Antibody Fv edits against D-alanine--poly(phosphoribitol) ligase subunit 2

The target was bacterial D-alanine--poly(phosphoribitol) ligase subunit 2.

Target sequence: MIDEKVLREKLRAYICKELIRDARYPLTDSEGVITGGLMDSFALAELAVYIEKEFGVYVPDADLTVGKMDTLDQMVARVMRE

Starting Fv, each chain numbered sequentially: VH: QVQLQESGPGLVKPSETLSLTCTVSGFSVSNGLWHWVRQAPGKGLEWLGVIYSNGYTKYNTPFTSRLTISVDTSKNQFSLKLSSVTAADTAVYYCARGPNYILIHWGQGTLVTVSS VL: EIVLTQSPDFQSVTPKEKVTITCRASQSVSLYLHWYQQKPDQSPKLLIKHASTLQSGIPSRFSGSGSGTDFTLTINSLEAEDAATYYCQQTYQFPTTFGQGTKLEIK

Here is the predicted structure of the unmutated complex.
């Protein structure tokens, strides 16, 4: 069972270090990472791989969109739905 | 269409502060990452630092004590100040933008000469 | 700091030939290696991102390959307008760094 707080902080750390390429970036929960210009949508595929490996949750390609996966809040909500 | 244009004095005296402004059109400086890069005459590219749209900055290690990057959202500009310059700071200075430190849009560059 | 070493430093080339430029990293940078073109008196232009992804608007004669420490930029059927200096960049580890450049001239 995934603790939402642990999930959120693991996602925040991964996104900053591996996708934004700045581990110390102070990413907020509601900030758009793609619409805010921090990373491009190509990075969503890497995010989906990390989510499945780390949390055992499969995110289908249909959910790997800017409209559904642009903020940490949206990502957490998607993972917790499983 | 995103355009970036550097402006500032082309000549700066040693020990003084080099000050440049990048004016952005076609895109808001309140989004994304805004970089400064320089190129000494006949040399390669050197990344100086970045400001994120929320004001967070990162500077390349040799410049941490001398470099300041700031943003002015009301003018859609971001700027560079490099203090205590020497002849080694003579270069073409570019502003640039792009996510993930990948530099997609570049200004045309401005030569700054440090000379007595 | 990750050092990128390009080869060759300089190459004189004939139009329509295939040109290969290499970039070697001092440690693995995974796929976080990008290529830029800089024509004389111009700003750099992004060609390839993430080792092999062609940037929008770049001619298909440009391609990139590699991962880890060894990367290649290829220009198939060189054109005269391709005379430029080419730089690789890594974004795997702070600070981002560039190779020293490879200058291509037309014979």
């Amino acid at each position: 069972m995934i603790d939402e707080k642990v999930l959120r902080e693991k996602l925040r750390a991964y996104i900053c270090k591996e996708l934004i390429r700045d581990a110390r970036y102070p990413l907020t929960d509601s900030e758009g990472v793609i619409t805010g210009g921090l990373m491009d949508s190509f990075a969503l595929a890497e995010l989906a791989v990390y989510i499945e490996k780390e949390f055992g949750v499969y995110v289908p390609d249909a959910d790997l969109t800017v409209g559904k996966m642009d903020t940490l809040d949206q990502m957490v909500a998607r993972v917790m739905r499983e | 269409q995103v355009q970036l244009q550097e402006s500032g004095p082309g000549l700066v005296k040693p020990s003084e502060t080099l000050s440049l402004t990048c004016t952005v059109s076609g895109f808001s400086v309140s989004n994304g990452l805004w970089h400064w890069v320089r190129q000494a005459p006949g040399k390669g590219l050197e990344w100086l630092g970045v400001i994120y749209s929320n004001g967070y900055t990162k500077y390349n290690t040799p410049f941490t004590s001398r470099l300041t990057i700031s943003v002015d959202t009301s003018k859609n500009q971001f700027s560079l100040k490099l203090s205590s310059v020497t002849a080694a700071d003579t270069a073409v200075y570019y502003c640039a933008r792009g996510p993930n430190y990948i530099l997609i849009h570049w200004g045309q560059g401005t030569l700054v000469t440090v000379s007595s | 700091e990750i050092v990128l070493t390009q080869s060759p430093d300089f190459q004189s080339v004939t139009p329509k030939e295939k040109v290969t430029i290499t970039c070697r990293a001092s440690q693995s940078v995974s796929l976080y290696l990008h290529w830029y073109q800089q024509k004389p008196d111009q700003s750099p232009k992004l060609l390839i991102k993430h080792a092999s992804t062609l940037q929008s608007g770049i001619p298909s004669r440009f391609s990139g390959s590699g991962s880890g420490t060894d990367f290649t930029l290829t220009i198939n059927s060189l054109e005269a307008e391709d005379a430029a200096t080419y730089y690789c960049q890594q974004t795997y580890q702070f600070p981002t760094t560039f190779g020293q450049g490879t200058k291509l001239e037309i014979k």

All structures and outcomes here were computed predictions, unverified by measurement.

1. Heavy-chain glycine 32 was changed to asparagine in the starting design, which had no reliable pose from which to read contacts. The variant was a stronger predicted binder and became the running best. Asn32 only grazed target Thr35, Gly36 and Gly37, so the gain may have come from stiffening its loop.

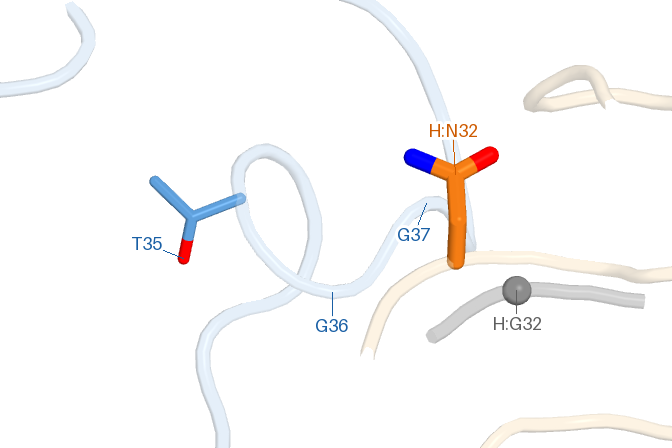
Heavy-chain glycine 32 (gray) to asparagine (orange), with target Thr35, Gly36 and Gly37 (blue). Dashes in these pictures mark polar contacts in a single prediction; the text follows the consensus of the predictions, so the two can differ.

2. Heavy-chain proline 99, which rested on target Gly37 from CDR-H3, was changed to leucine. Predicted binding strength was far higher than for the running best, and the edit was kept. Leu99 reached both Gly37 and Asp40. Heavy-chain Asn100 moved its hydrogen bond from the target backbone at Met39 to Ile20, and light-chain Tyr32 engaged target Glu18 and Arg21, although heavy-chain Leu33 left Gly37. Removing proline probably let the loop settle better.

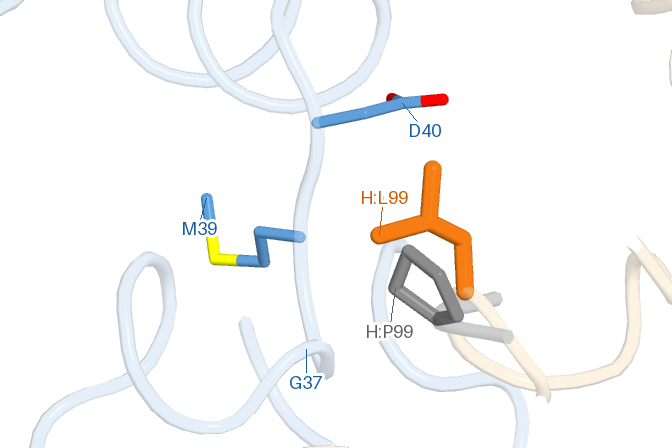
Heavy-chain proline 99 to leucine, with target Gly37, Met39 and Asp40.

3. Heavy-chain tyrosine 52, in CDR-H2 against target Tyr25 and Leu38, was changed to methionine. The computed verdict was destabilizing for binding, and the edit was dropped. Met52 touched the same residues, but heavy-chain Asn54 lost its hydrogen bond to Tyr25. A flat ring may have supported this patch better than a flexible chain.

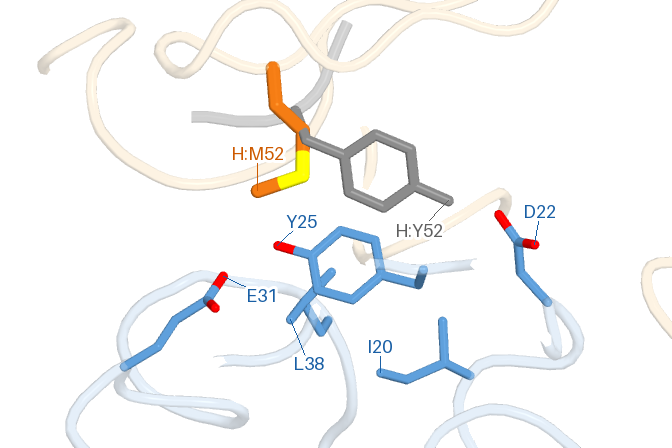
Heavy-chain tyrosine 52 to methionine, with target Tyr25 and Leu38.

4. Heavy-chain asparagine 54 was changed to aspartate, and heavy-chain isoleucine 102 to leucine. Asn54 had hydrogen-bonded to target Tyr25, while Ile102 had brushed target Asp40. When these edits entered the running best, modelled binding declined sharply, and both were dropped. Asp54 formed a salt bridge with target Arg24, Leu102 grazed target Gly37, and the pose shifted, taking heavy-chain Tyr52 off target Tyr25 and Leu38. That loss may have outweighed the salt bridge, though neither edit was tested alone.

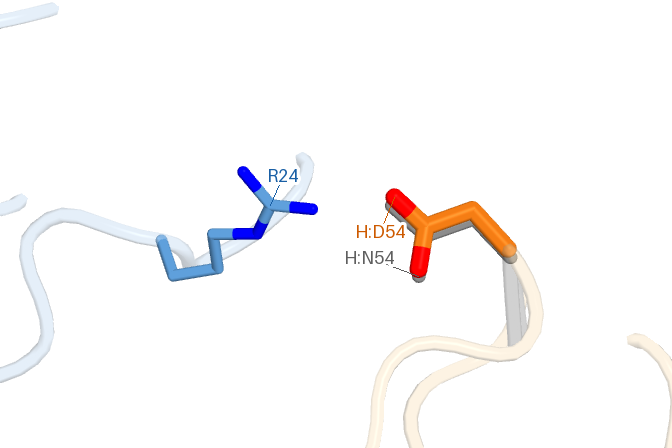
Heavy-chain asparagine 54 to aspartate, with target Arg24 and the old binder laid onto the new pose.

5. Heavy-chain tyrosine 52 was changed to aspartate, and heavy-chain leucine 99 to histidine. Tyr52 had lain against target Tyr25 and Leu38, and Leu99 against target Gly37 and Asp40. The pair amounted to a large downgrade in predicted binding and was discarded. No dependable pose remained, perhaps because two packing side chains became more polar at once.

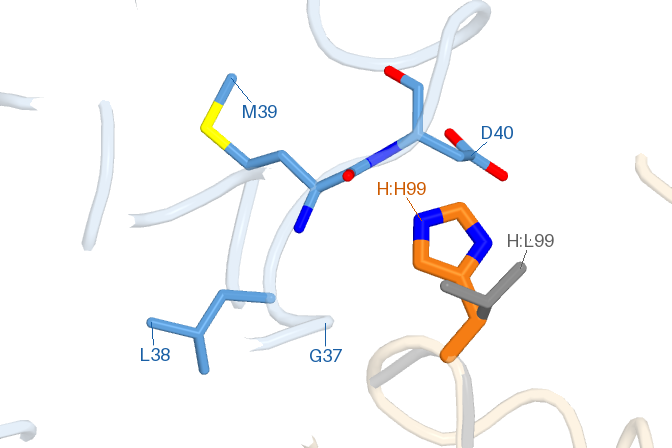
Heavy-chain leucine 99 to histidine, laid onto the earlier pose, with target Gly37 and Asp40.

6. Heavy-chain asparagine 54 was changed to histidine, and heavy-chain tyrosine 56 to asparagine. Asn54 had bonded to target Tyr25, while Tyr56 had hydrogen-bonded to target Asp22 and covered Asp22, Tyr25 and Pro26. The variant was a far weaker predicted binder than the running best and was dropped. It could not be placed reliably. Losing the broad ring was a plausible cause, but the edits were not separated.

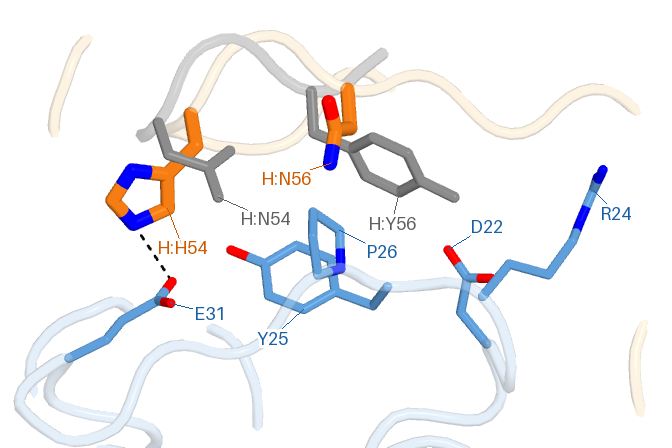
Heavy-chain tyrosine 56 to asparagine and asparagine 54 to histidine, with target Asp22, Tyr25 and Pro26.

7. Heavy-chain tyrosine 52 was changed to phenylalanine, and light-chain glutamine 55 to leucine. Tyr52 had touched target Tyr25 and Leu38, whereas Gln55 had no consistent target contact. Computed binding strength was higher than for the running best, and both edits were carried forward. Phe52 kept its partners, Leu55 found none, and heavy-chain Leu33 regained target Gly37. The hydroxyl seemed dispensable, but neither edit could be credited alone.

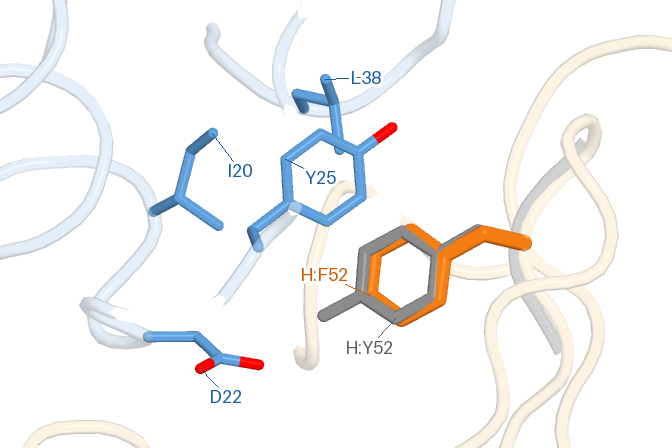
Heavy-chain tyrosine 52 to phenylalanine, with target Tyr25 and Leu38.

8. Heavy-chain asparagine 31, which skimmed target Thr35 and Gly36 from CDR-H1, was changed to glycine. The predicted verdict was about neutral for binding, and the running best stood. Gly31 made the same faint contacts, suggesting that the side chain had contributed little.

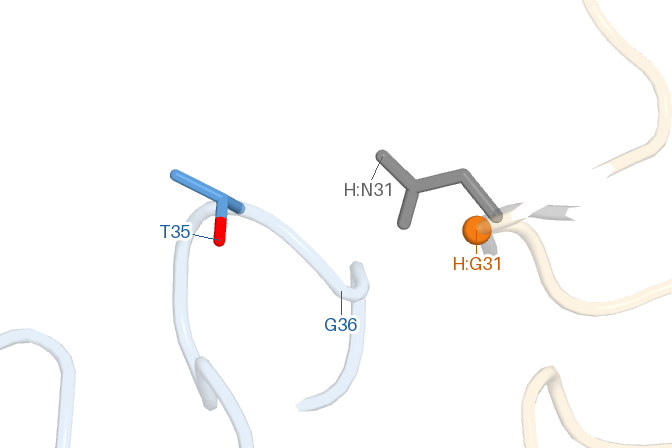
Heavy-chain asparagine 31 to glycine, with target Thr35 and Gly36.

9. Heavy-chain leucine 99, which spanned target Gly37 and Asp40, was changed to tyrosine. With this edit in the running best, predicted binding fell steeply, so leucine stayed. Tyr99 held Asp40 but not Gly37, and light-chain Tyr32 lost target Phe42. Despite added contacts elsewhere, the ring was probably too bulky to sit close to the target backbone.

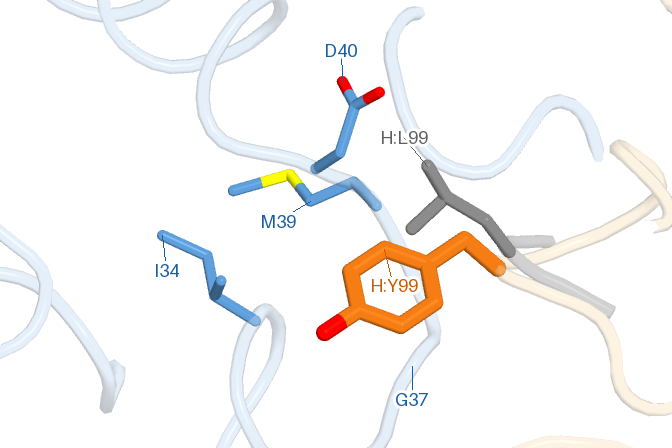
Heavy-chain leucine 99 to tyrosine, with target Gly37, Met39 and Asp40.

10. Heavy-chain asparagine 100 was changed to glycine, and light-chain tyrosine 92 to histidine. Asn100 had leaned on target Ile20 and hydrogen-bonded to the target backbone at Ile20 and Gly37, while Tyr92 had held target Arg21 by packing and a backbone hydrogen bond. The pair was a major downgrade to modelled binding and was dropped. His92 preserved its contacts, but Gly100 kept only the Gly37 bond, and light-chain Tyr32 lost target Glu18 and Arg21. This pointed toward the missing asparagine side chain without isolating it.

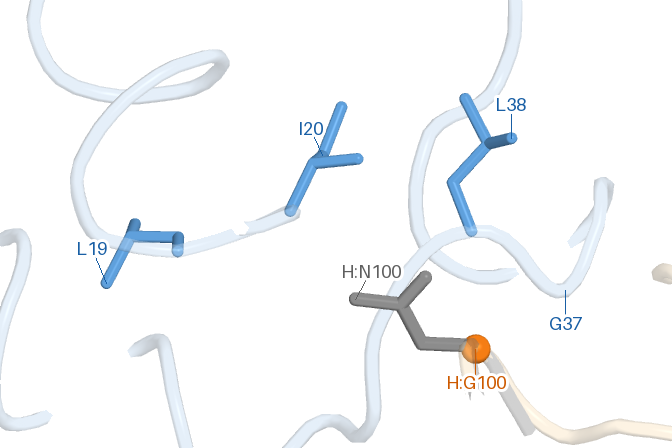
Heavy-chain asparagine 100 to glycine, with target Ile20 and Gly37.

11. Heavy-chain leucine 99, against target Gly37 and Asp40, was changed to asparagine. The variant was a much weaker predicted binder than the running best and was set aside. Asn99 touched only Gly37, heavy-chain Asn100 slipped from target Ile20 back to Met39, and heavy-chain Leu33 lost target Leu38. A polar group of similar size apparently could not replace leucine's packing.

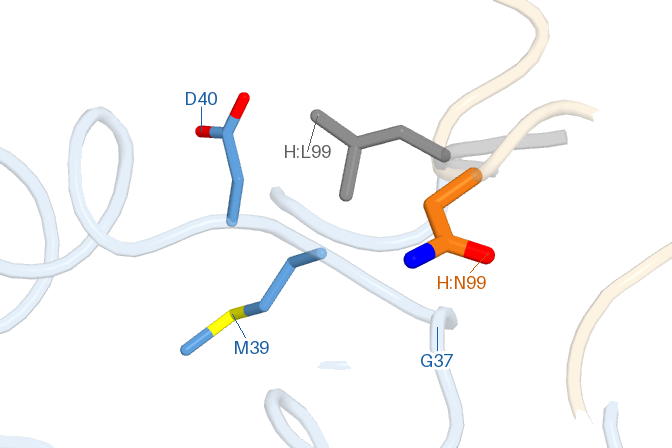
Heavy-chain leucine 99 to asparagine, with target Gly37, Met39 and Asp40.

12. Heavy-chain asparagine 100, bonded to the backbone of target Ile20 and Gly37, was changed to tyrosine. The computed verdict was strongly destabilizing for binding, and the edit was dropped. Tyr100 kept both bonds and added packing against target Arg21 and Leu38, but the pose moved. Heavy-chain Leu99 left Gly37, and light-chain Tyr32 left target Glu18 and Arg21, suggesting that the ring displaced its neighbours.

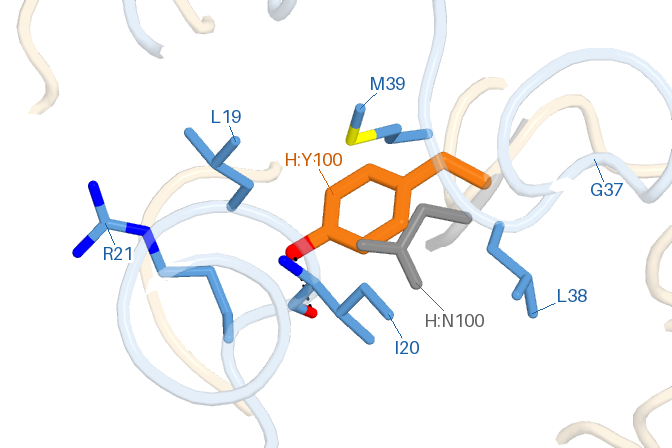
Heavy-chain asparagine 100 to tyrosine, with target Ile20, Arg21, Gly37 and Leu38.

13. Heavy-chain asparagine 32, whose backbone by then hydrogen-bonded to that of target Gly36, was changed to glutamine. When this entered the running best, predicted binding held roughly steady, and asparagine was retained. Gln32 bonded to the backbone of target Thr35 instead, apparently an even exchange.

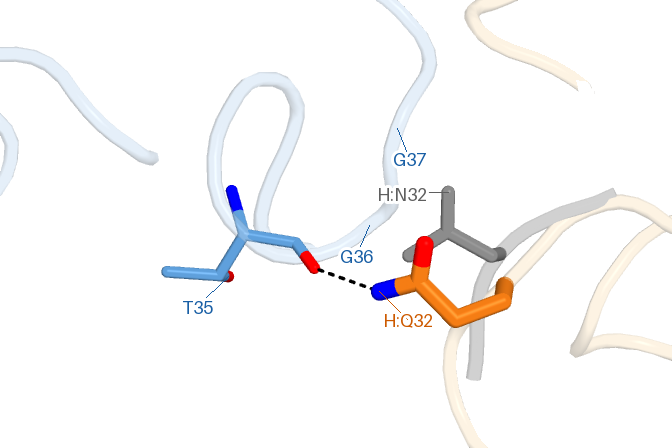
Heavy-chain asparagine 32 to glutamine, with target Thr35, Gly36 and Gly37.

14. Heavy-chain leucine 33, in CDR-H1 against target Gly37 and Leu38, was changed to isoleucine. The edit was an upgrade to predicted binding and joined the running best. Ile33 touched the same residues, so the contacts did not explain the gain. Branching nearer the backbone may have steadied the fit.

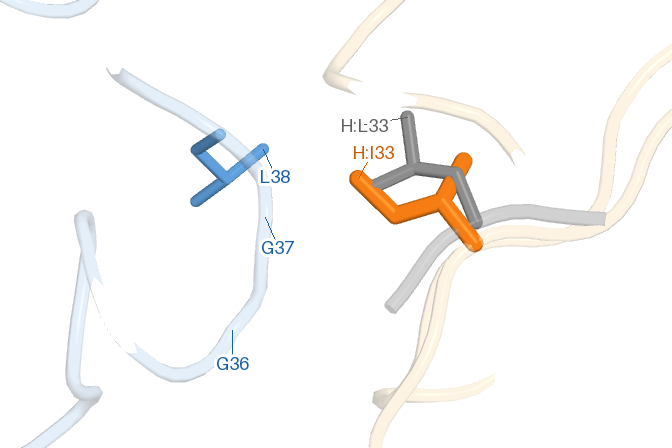
Heavy-chain leucine 33 to isoleucine, with target Gly37 and Leu38.

15. Heavy-chain asparagine 100, still bonded to target Ile20 and Gly37, was changed to aspartate. Modelled binding strength was lower than for the running best, and the edit was dropped. Asp100 kept the Gly37 bond, touched target Met39 and formed a salt bridge with target Arg21. However, the Ile20 bond disappeared, as did that between light-chain Tyr32 and target Glu18. The backbone at Ile20 probably needed a hydrogen-bond donor, which aspartate's side chain lacked.

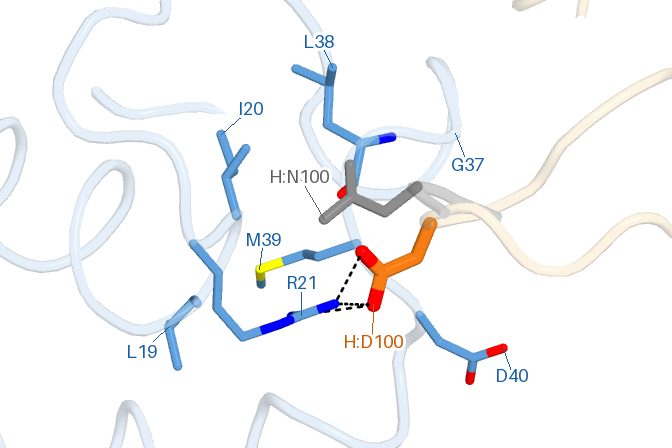
Heavy-chain asparagine 100 to aspartate, with target Ile20, Arg21, Gly37 and Met39.

16. Heavy-chain tyrosine 56 was changed to phenylalanine, and light-chain tyrosine 92 to glutamate. Tyr56 had engaged target Asp22, Tyr25 and Pro26, and Tyr92 had held target Arg21. The predicted verdict was severely destabilizing for binding, and neither edit was kept. Phe56 lost Asp22, Glu92 formed salt bridges with target Lys17 and Arg21, and light-chain Leu31 and Tyr32 came off target Phe42. The missing hydroxyl, the new charge or both could have been responsible.

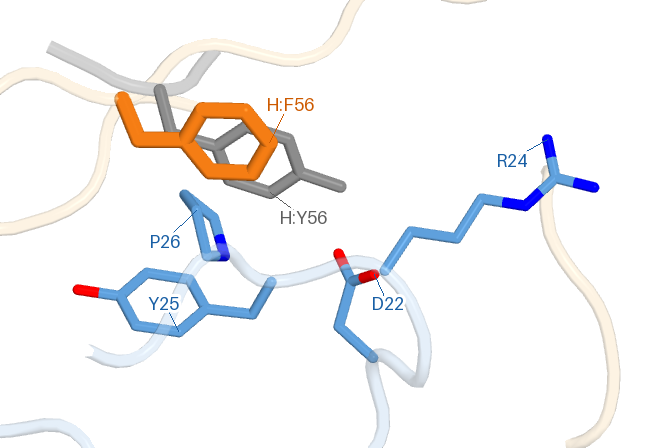
Heavy-chain tyrosine 56 to phenylalanine, with target Asp22, Tyr25 and Pro26.

The overall best came from trial 14 and carried heavy-chain Asn32, Ile33, Phe52 and Leu99 with light-chain Leu55. Its interface was confidently modelled, and its predicted binding was far better than at the start.

Final sequence: VH: QVQLQESGPGLVKPSETLSLTCTVSGFSVSNNIWHWVRQAPGKGLEWLGVIFSNGYTKYNTPFTSRLTISVDTSKNQFSLKLSSVTAADTAVYYCARGLNYILIHWGQGTLVTVSS VL: EIVLTQSPDFQSVTPKEKVTITCRASQSVSLYLHWYQQKPDQSPKLLIKHASTLLSGIPSRFSGSGSGTDFTLTINSLEAEDAATYYCQQTYQFPTTFGQGTKLEIK

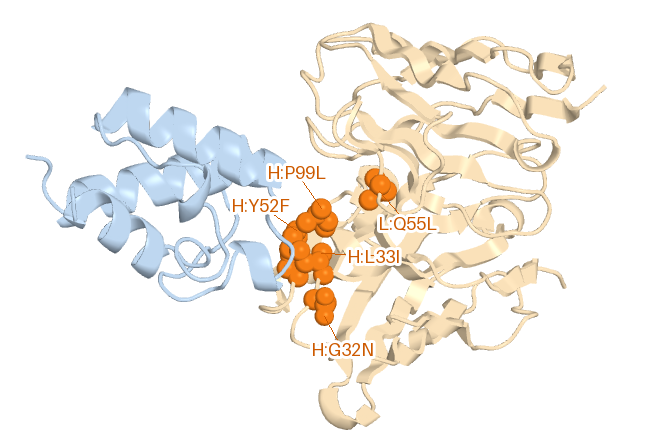
The final complex, with the target pale blue, the binder pale orange and the changed side chains as orange spheres.

The predictions favored branched aliphatic side chains around target Gly37, supplied by heavy-chain Ile33 and Leu99, and a compact hydrogen-bond donor, heavy-chain Asn100, for the target backbone at Ile20. Around target Tyr25 they favored aromatic rings at heavy-chain 52 and 56, with heavy-chain Asn54 bonding to Tyr25 and heavy-chain Lys58 pairing with target Asp22. Light-chain Leu31, Tyr32 and His50 covered target Phe42, light-chain Tyr32 and Tyr92 held target Arg21, and light-chain Lys49 paired with target Asp40. On the heavy chain, the predictions disfavored methionine at 52, proline, tyrosine or asparagine at 99, and bulk or negative charge at 100. Every variant that gained a salt bridge at the expense of existing packing or hydrogen bonds had weaker predicted binding.